Engineer: The target is a DUF2283 domain-containing protein from Ignisphaera: MSGVKLMDEGNEEYVVDLKSLGNAKIIYNSVTDTLHIIIDEGEADKAMLLENNIVVRIRNGRVIEIGIPDITKIIQE

The starting design is a nanobody: QVQLVESGGGLVQAGGSLRLSCAASGRTLNAEYMGWFRQAPGKEREFVAVVHLVIDRTDYAHSVKGRFTISRDNAKNTVYLQMNSLKPEDTAVYYCAVGAISVRGELEEYWGQGTQVTVSS

How does it sit?

Analyst: The structures and outcomes here all come from computation, with nothing measured. Numbering runs sequentially along each chain, without an antibody scheme. In CDR1, binder E32 hydrogen-bonds to target N29, T32 and H36, while binder Y33 rests on the target's V31–T32 loop. CDR2 reaches target T32, N53, V55, P69 and D70. CDR3 lies across the strands bearing target K25, I27, H36 and I38, and makes a backbone hydrogen bond with target G42.

Engineer: What does Y33→V do in CDR1?

Analyst: Computed binding goes down sharply. The parent's tyrosine covers target V31 and T32, but with valine no reliable pose emerges. A short, branched side chain probably cannot replace the ring's broad surface.

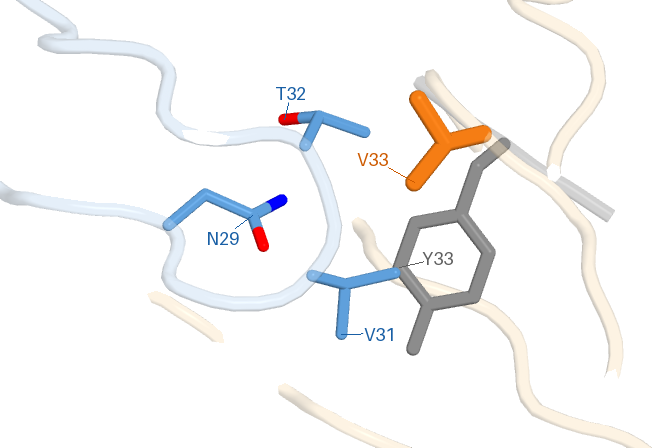
Y33→V beside target N29, V31 and T32, with the old side chain gray, the new one orange and target residues blue. Each close-up shows one of several predicted models, with close polar atoms joined by dashes; the text counts only contacts that most of the models share.

Engineer: And H52→S + R57→A, both in CDR2?

Analyst: That candidate is a far poorer predicted binder. In the parent, binder H52 touches target T32 and binder R57 forms a salt bridge with target D70. Shortening both leaves the placement uncertain, and either loss could be responsible.

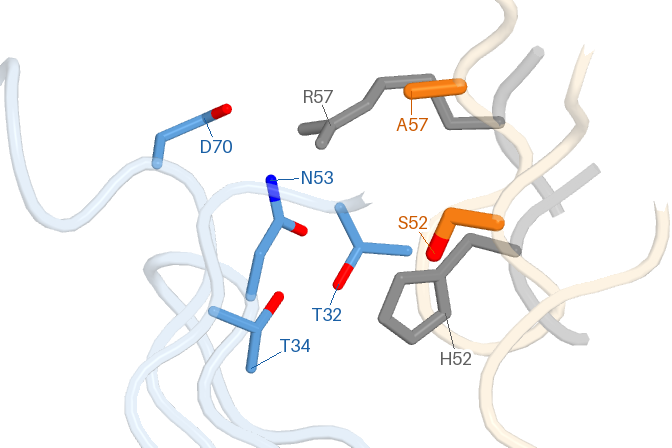
H52→S + R57→A with target T32, T34, N53 and D70.

Engineer: What about I55→S in the same loop?

Analyst: Computed binding goes up substantially, so this becomes the parent. Isoleucine lies against target N53, V55 and P69, whereas serine touches target L49. Binder R57 now reaches target N53 and framework F47 meets target V31, though binder I101 loses target I38. A small polar residue may let the nanobody settle more comfortably, even though it offers less hydrophobic surface.

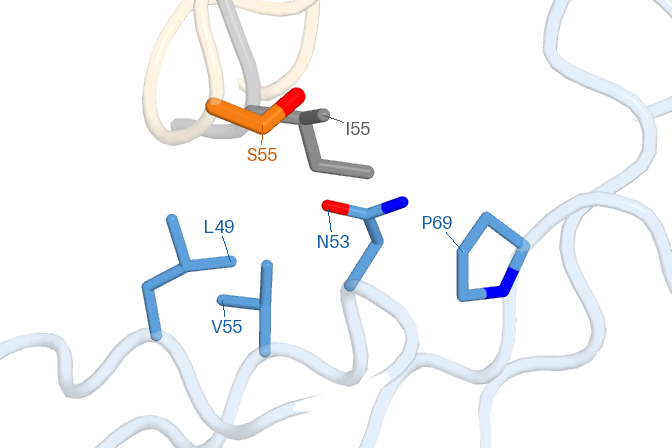
I55→S among target L49, N53, V55 and P69.

Engineer: How does E32→R + V103→T fare, in CDR1 and CDR3?

Analyst: It is a better predicted binder, and both mutations carry forward. Binder position 32 trades its hydrogen bonds for a salt bridge with target E65, lying along target H36 and R57 despite the latter's matching charge. Binder T103 keeps valine's backbone bond to target G42 and its contact with target E43. Nearby, binder V54 gains target A47 and binder S55 gains target N53, while binder A31 loses its bond to target R57. The new charge pair is a plausible cause, but neither mutation is seen alone.

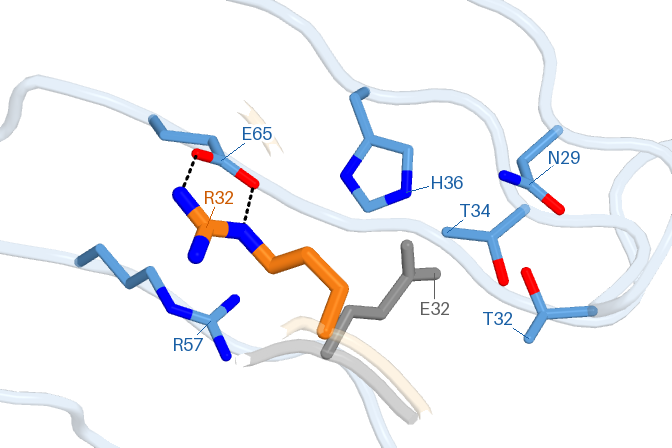
E32→R with target N29, T32, H36, R57 and E65.

Engineer: What happens with H52→L + R104→Q, in CDR2 and CDR3?

Analyst: Computed binding drops steeply, with no dependable pose. The parent's H52 sits against target T32, while its R104 only grazes target K25 and E41. That makes the loss of the flat, polar histidine ring the likelier cause, though the pair cannot be separated.

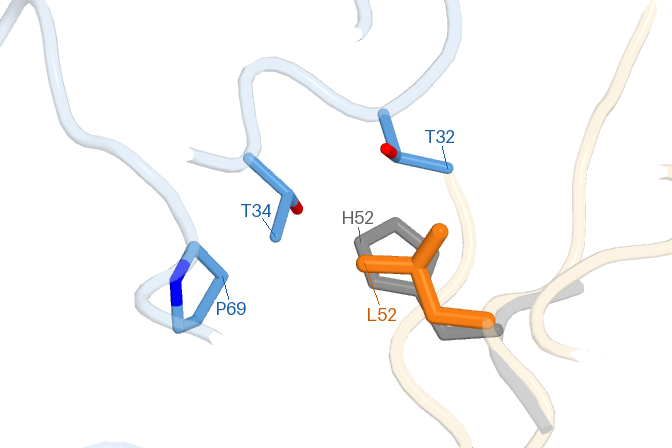
H52→L, laid onto the parent's pose, near target T32, T34 and P69.

Engineer: And G105→L alone, in CDR3?

Analyst: The result is a much poorer predicted binder. Glycine's backbone hydrogen-bonds to target K25, but leucine holds no consistent contact. Binder L29, S55 and I101 also lose their contacts with target E43, N53 and I38, respectively. Glycine may permit a backbone shape that leucine disfavors, with effects across the interface.

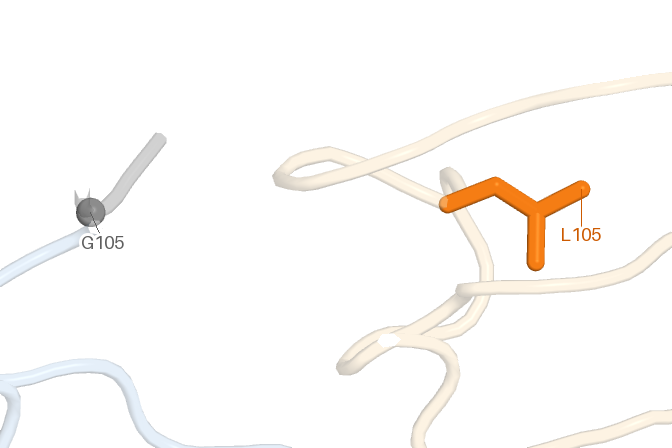
G105→L, with the old binder laid onto the new pose and no target residue close enough to draw.

Engineer: What comes of Y33→L + I101→V, in CDR1 and CDR3?

Analyst: Computed binding falls a long way, and no convincing pose remains. In this parent, Y33 spans target N29, V31 and T32, and I101 nestles against target H36 and I38. Both replacements are hydrophobic but smaller, so they may underfill these surfaces.

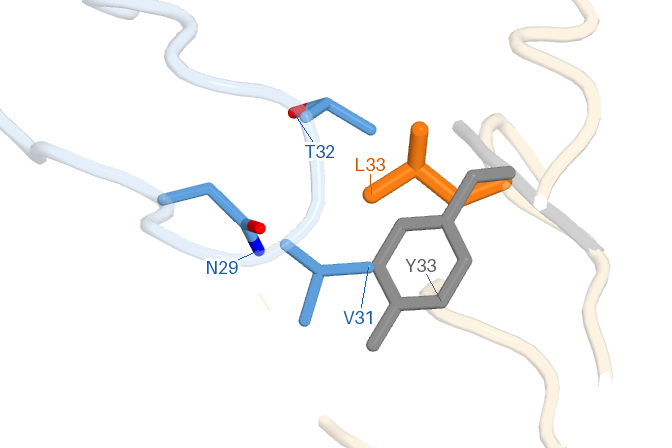
Y33→L, laid onto the parent's pose, beside target N29, V31 and T32.

Engineer: How about H52→Y + E106→P, in CDR2 and CDR3?

Analyst: This is a far poorer predicted binder whose placement is unresolved. Tyrosine may be too large for histidine's spot by target T32. Binder E106 only brushes target K25 and I27, but proline could distort the backbone beside binder G105.

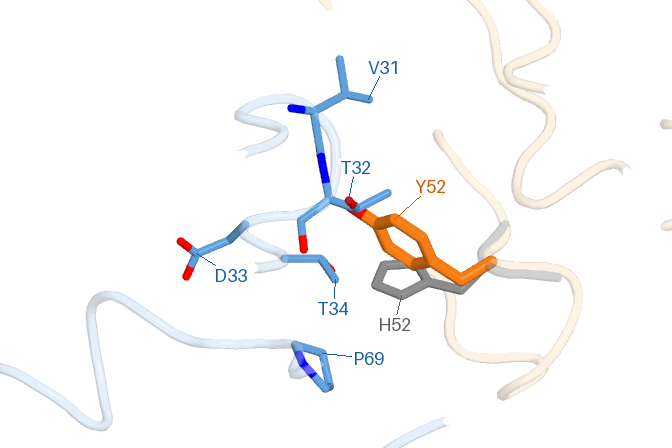
H52→Y, laid onto the parent's pose, near target V31, T32, D33, T34 and P69.

Engineer: And R57→K + L107→A, again in CDR2 and CDR3?

Analyst: Computed binding goes up, making this candidate the parent. Binder K57 preserves the salt bridge with target D70, adds contact with target N53 and P69, and lacks arginine's close approach to the positive target K73. Alanine gives up most of leucine's contact with target I27, and binder D59 comes near the like-charged target D70. Lysine's fit may outweigh those costs, but its share of the gain is unknown.

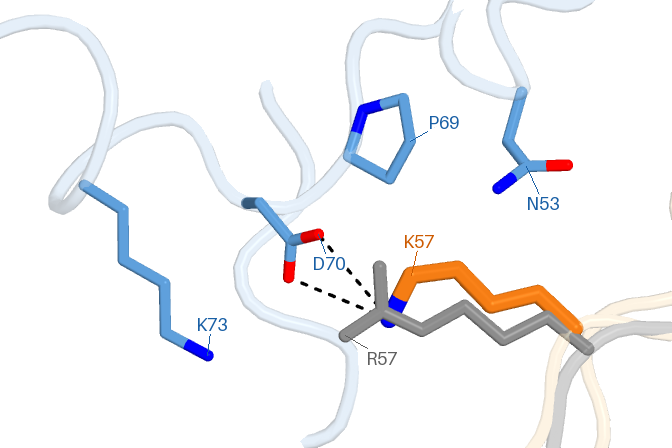
R57→K with target N53, P69, D70 and K73.

Engineer: What does R32→S + Y33→V do in CDR1?

Analyst: It gives a much poorer predicted binder, without a trustworthy pose. Serine cannot replace arginine's salt bridge to target E65, and valine removes the ring over target V31 and T32. Y33→V is damaging by itself in the starting design, so this says little about serine.

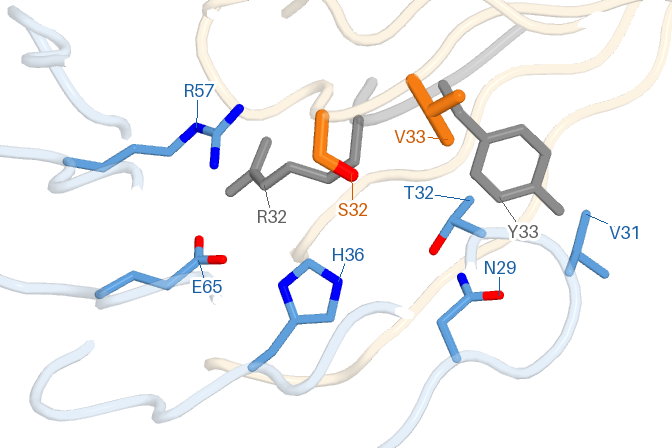
R32→S + Y33→V with target N29, V31, T32, H36, R57 and E65.

Engineer: What about R32→K + H52→F, in CDR1 and CDR2?

Analyst: Computed binding goes down heavily, and the pose becomes uncertain. Lysine keeps the charge but may not match arginine's reach to target E65. Phenylalanine keeps a ring by target T32 but lacks histidine's polar nitrogens. Either difference could matter.

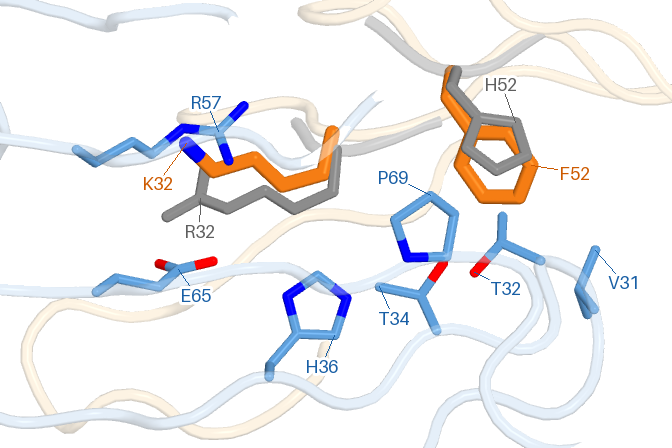
R32→K + H52→F, laid onto the parent's pose, near target V31, T32, H36, R57 and E65.

Engineer: And R32→K + Y33→S?

Analyst: That makes a far poorer predicted binder, also with no settled pose. Serine retains a hydroxyl but loses the ring that covers target N29, V31 and T32. This could explain the drop, leaving open whether lysine can pair with target E65.

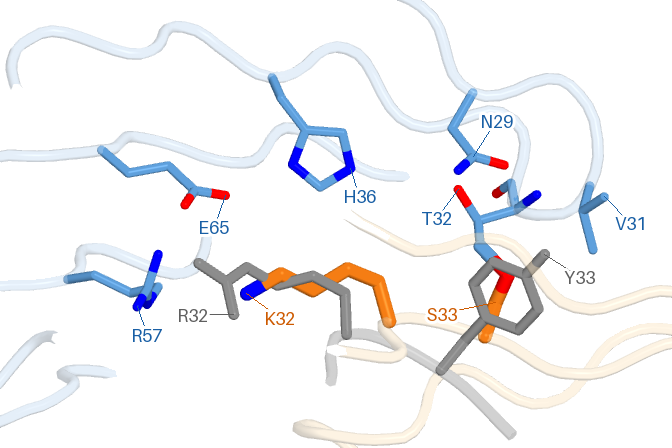
R32→K + Y33→S with target N29, V31, T32, H36, R57 and E65.

Engineer: How does R32→F + E106→D turn out?

Analyst: Computed binding goes down. Phenylalanine touches target N29 and H36 but forfeits the salt bridge with target E65. Binder D106 forms one with target K25, which glutamate hardly reaches, and binder N30 and A31 regain hydrogen bonds. Meanwhile binder Y33 loses target N29 and binder I101 loses target H36. The new polar contacts apparently do not repay the losses around target H36 and E65.

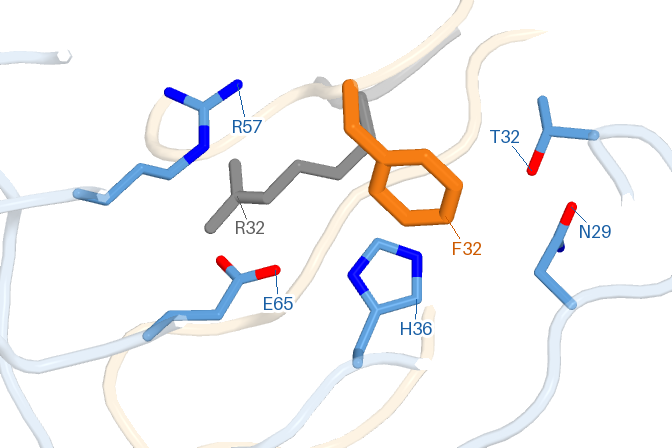
R32→F with target N29, T32, H36, R57 and E65.

Engineer: What of H52→Y + K57→M, within CDR2?

Analyst: The candidate is a much poorer predicted binder and has no reliable placement. Methionine resembles lysine in length but cannot form its salt bridge with target D70, and tyrosine may crowd target T32.

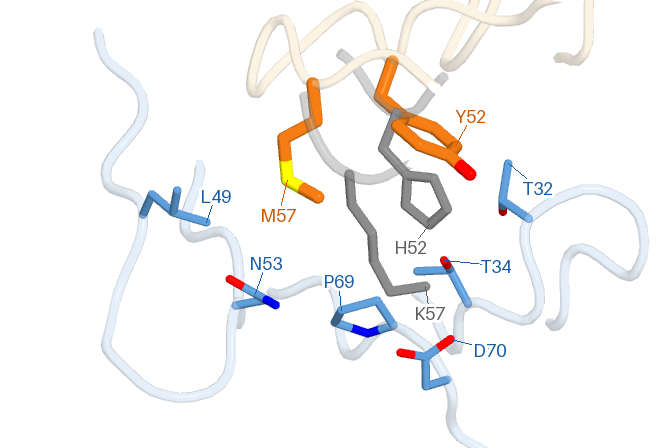
H52→Y + K57→M near target T32, N53, P69 and D70.

Engineer: And I101→Y + E106→Q, within CDR3?

Analyst: Computed binding plunges, leaving the pose in doubt. The parent's E106 makes only glancing contact with target K25 and I27, so suspicion falls on the bulky tyrosine, which may not fit isoleucine's place against target H36 and I38.

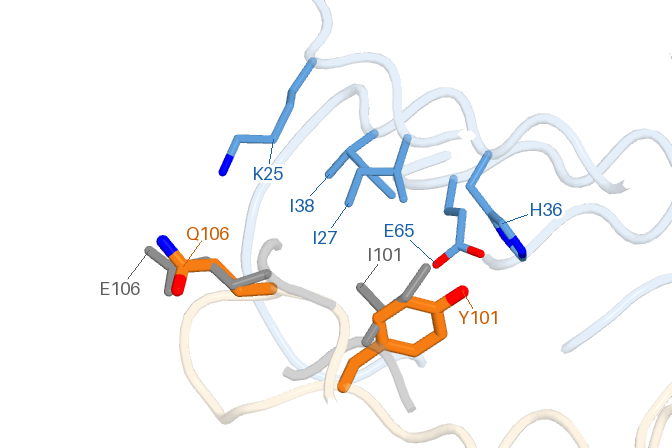
I101→Y + E106→Q, laid onto the parent's pose, near target K25, I27, H36, I38 and E65.

Engineer: What happens with V50→L + L53→D in CDR2?

Analyst: It is a poorer predicted binder. Binder L50 adds target T32 to valine's contact with target V31. Binder D53 makes a salt bridge with target R57, which leucine scarcely touches. The only contact lost is between binder Y33 and target N29, so the contacts do not clearly explain the decline.

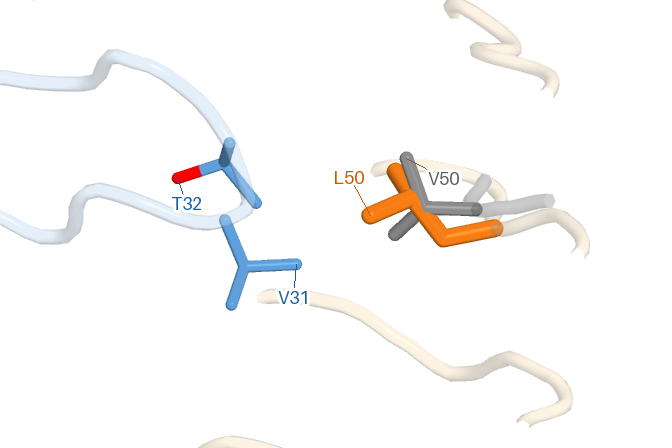
V50→L beside target V31 and T32.

Engineer: Which design comes out best overall?

Analyst: The one carrying E32→R + I55→S + R57→K + V103→T + L107→A. It is a far better predicted binder than the start, with a confidently modelled interface.

Its sequence is: QVQLVESGGGLVQAGGSLRLSCAASGRTLNARYMGWFRQAPGKEREFVAVVHLVSDKTDYAHSVKGRFTISRDNAKNTVYLQMNSLKPEDTAVYYCAVGAISTRGEAEEYWGQGTQVTVSS

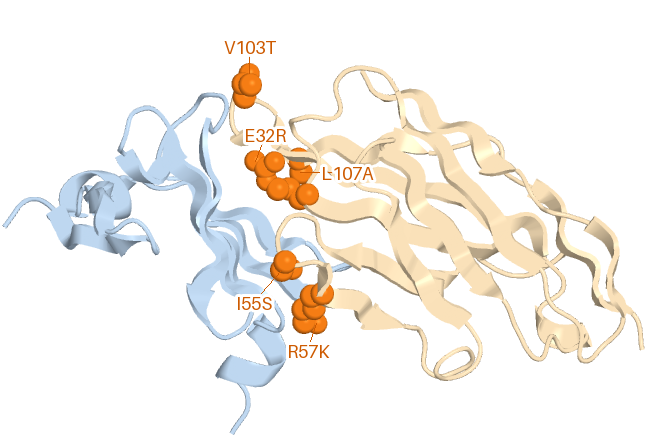
The whole final complex, with the target pale blue, the binder pale orange and side chains that differ from the start as orange spheres.

Engineer: So what does this target want from a binder?

Analyst: The predictions favor enclosing the target's V31–T32 loop with binder Y33 and H52, supported by F37, F47 and V50. They favor positive side chains facing the target's acids, with binder R32 at target E65 and binder K57 at target D70. Binder position 55 does better with a small, polar serine than with isoleucine. In CDR3, they favor I101 against target H36 and I38, a backbone bond from T103 to target G42, and G105 bonding to target K25.

They argue against shrinking binder Y33 or putting bulk at G105. Replacing binder H52 or I101 also looks risky, though those mutations only appear in pairs. An added salt bridge is not enough in itself: the candidates with binder D53 or D106 each gain one and are still poorer predicted binders.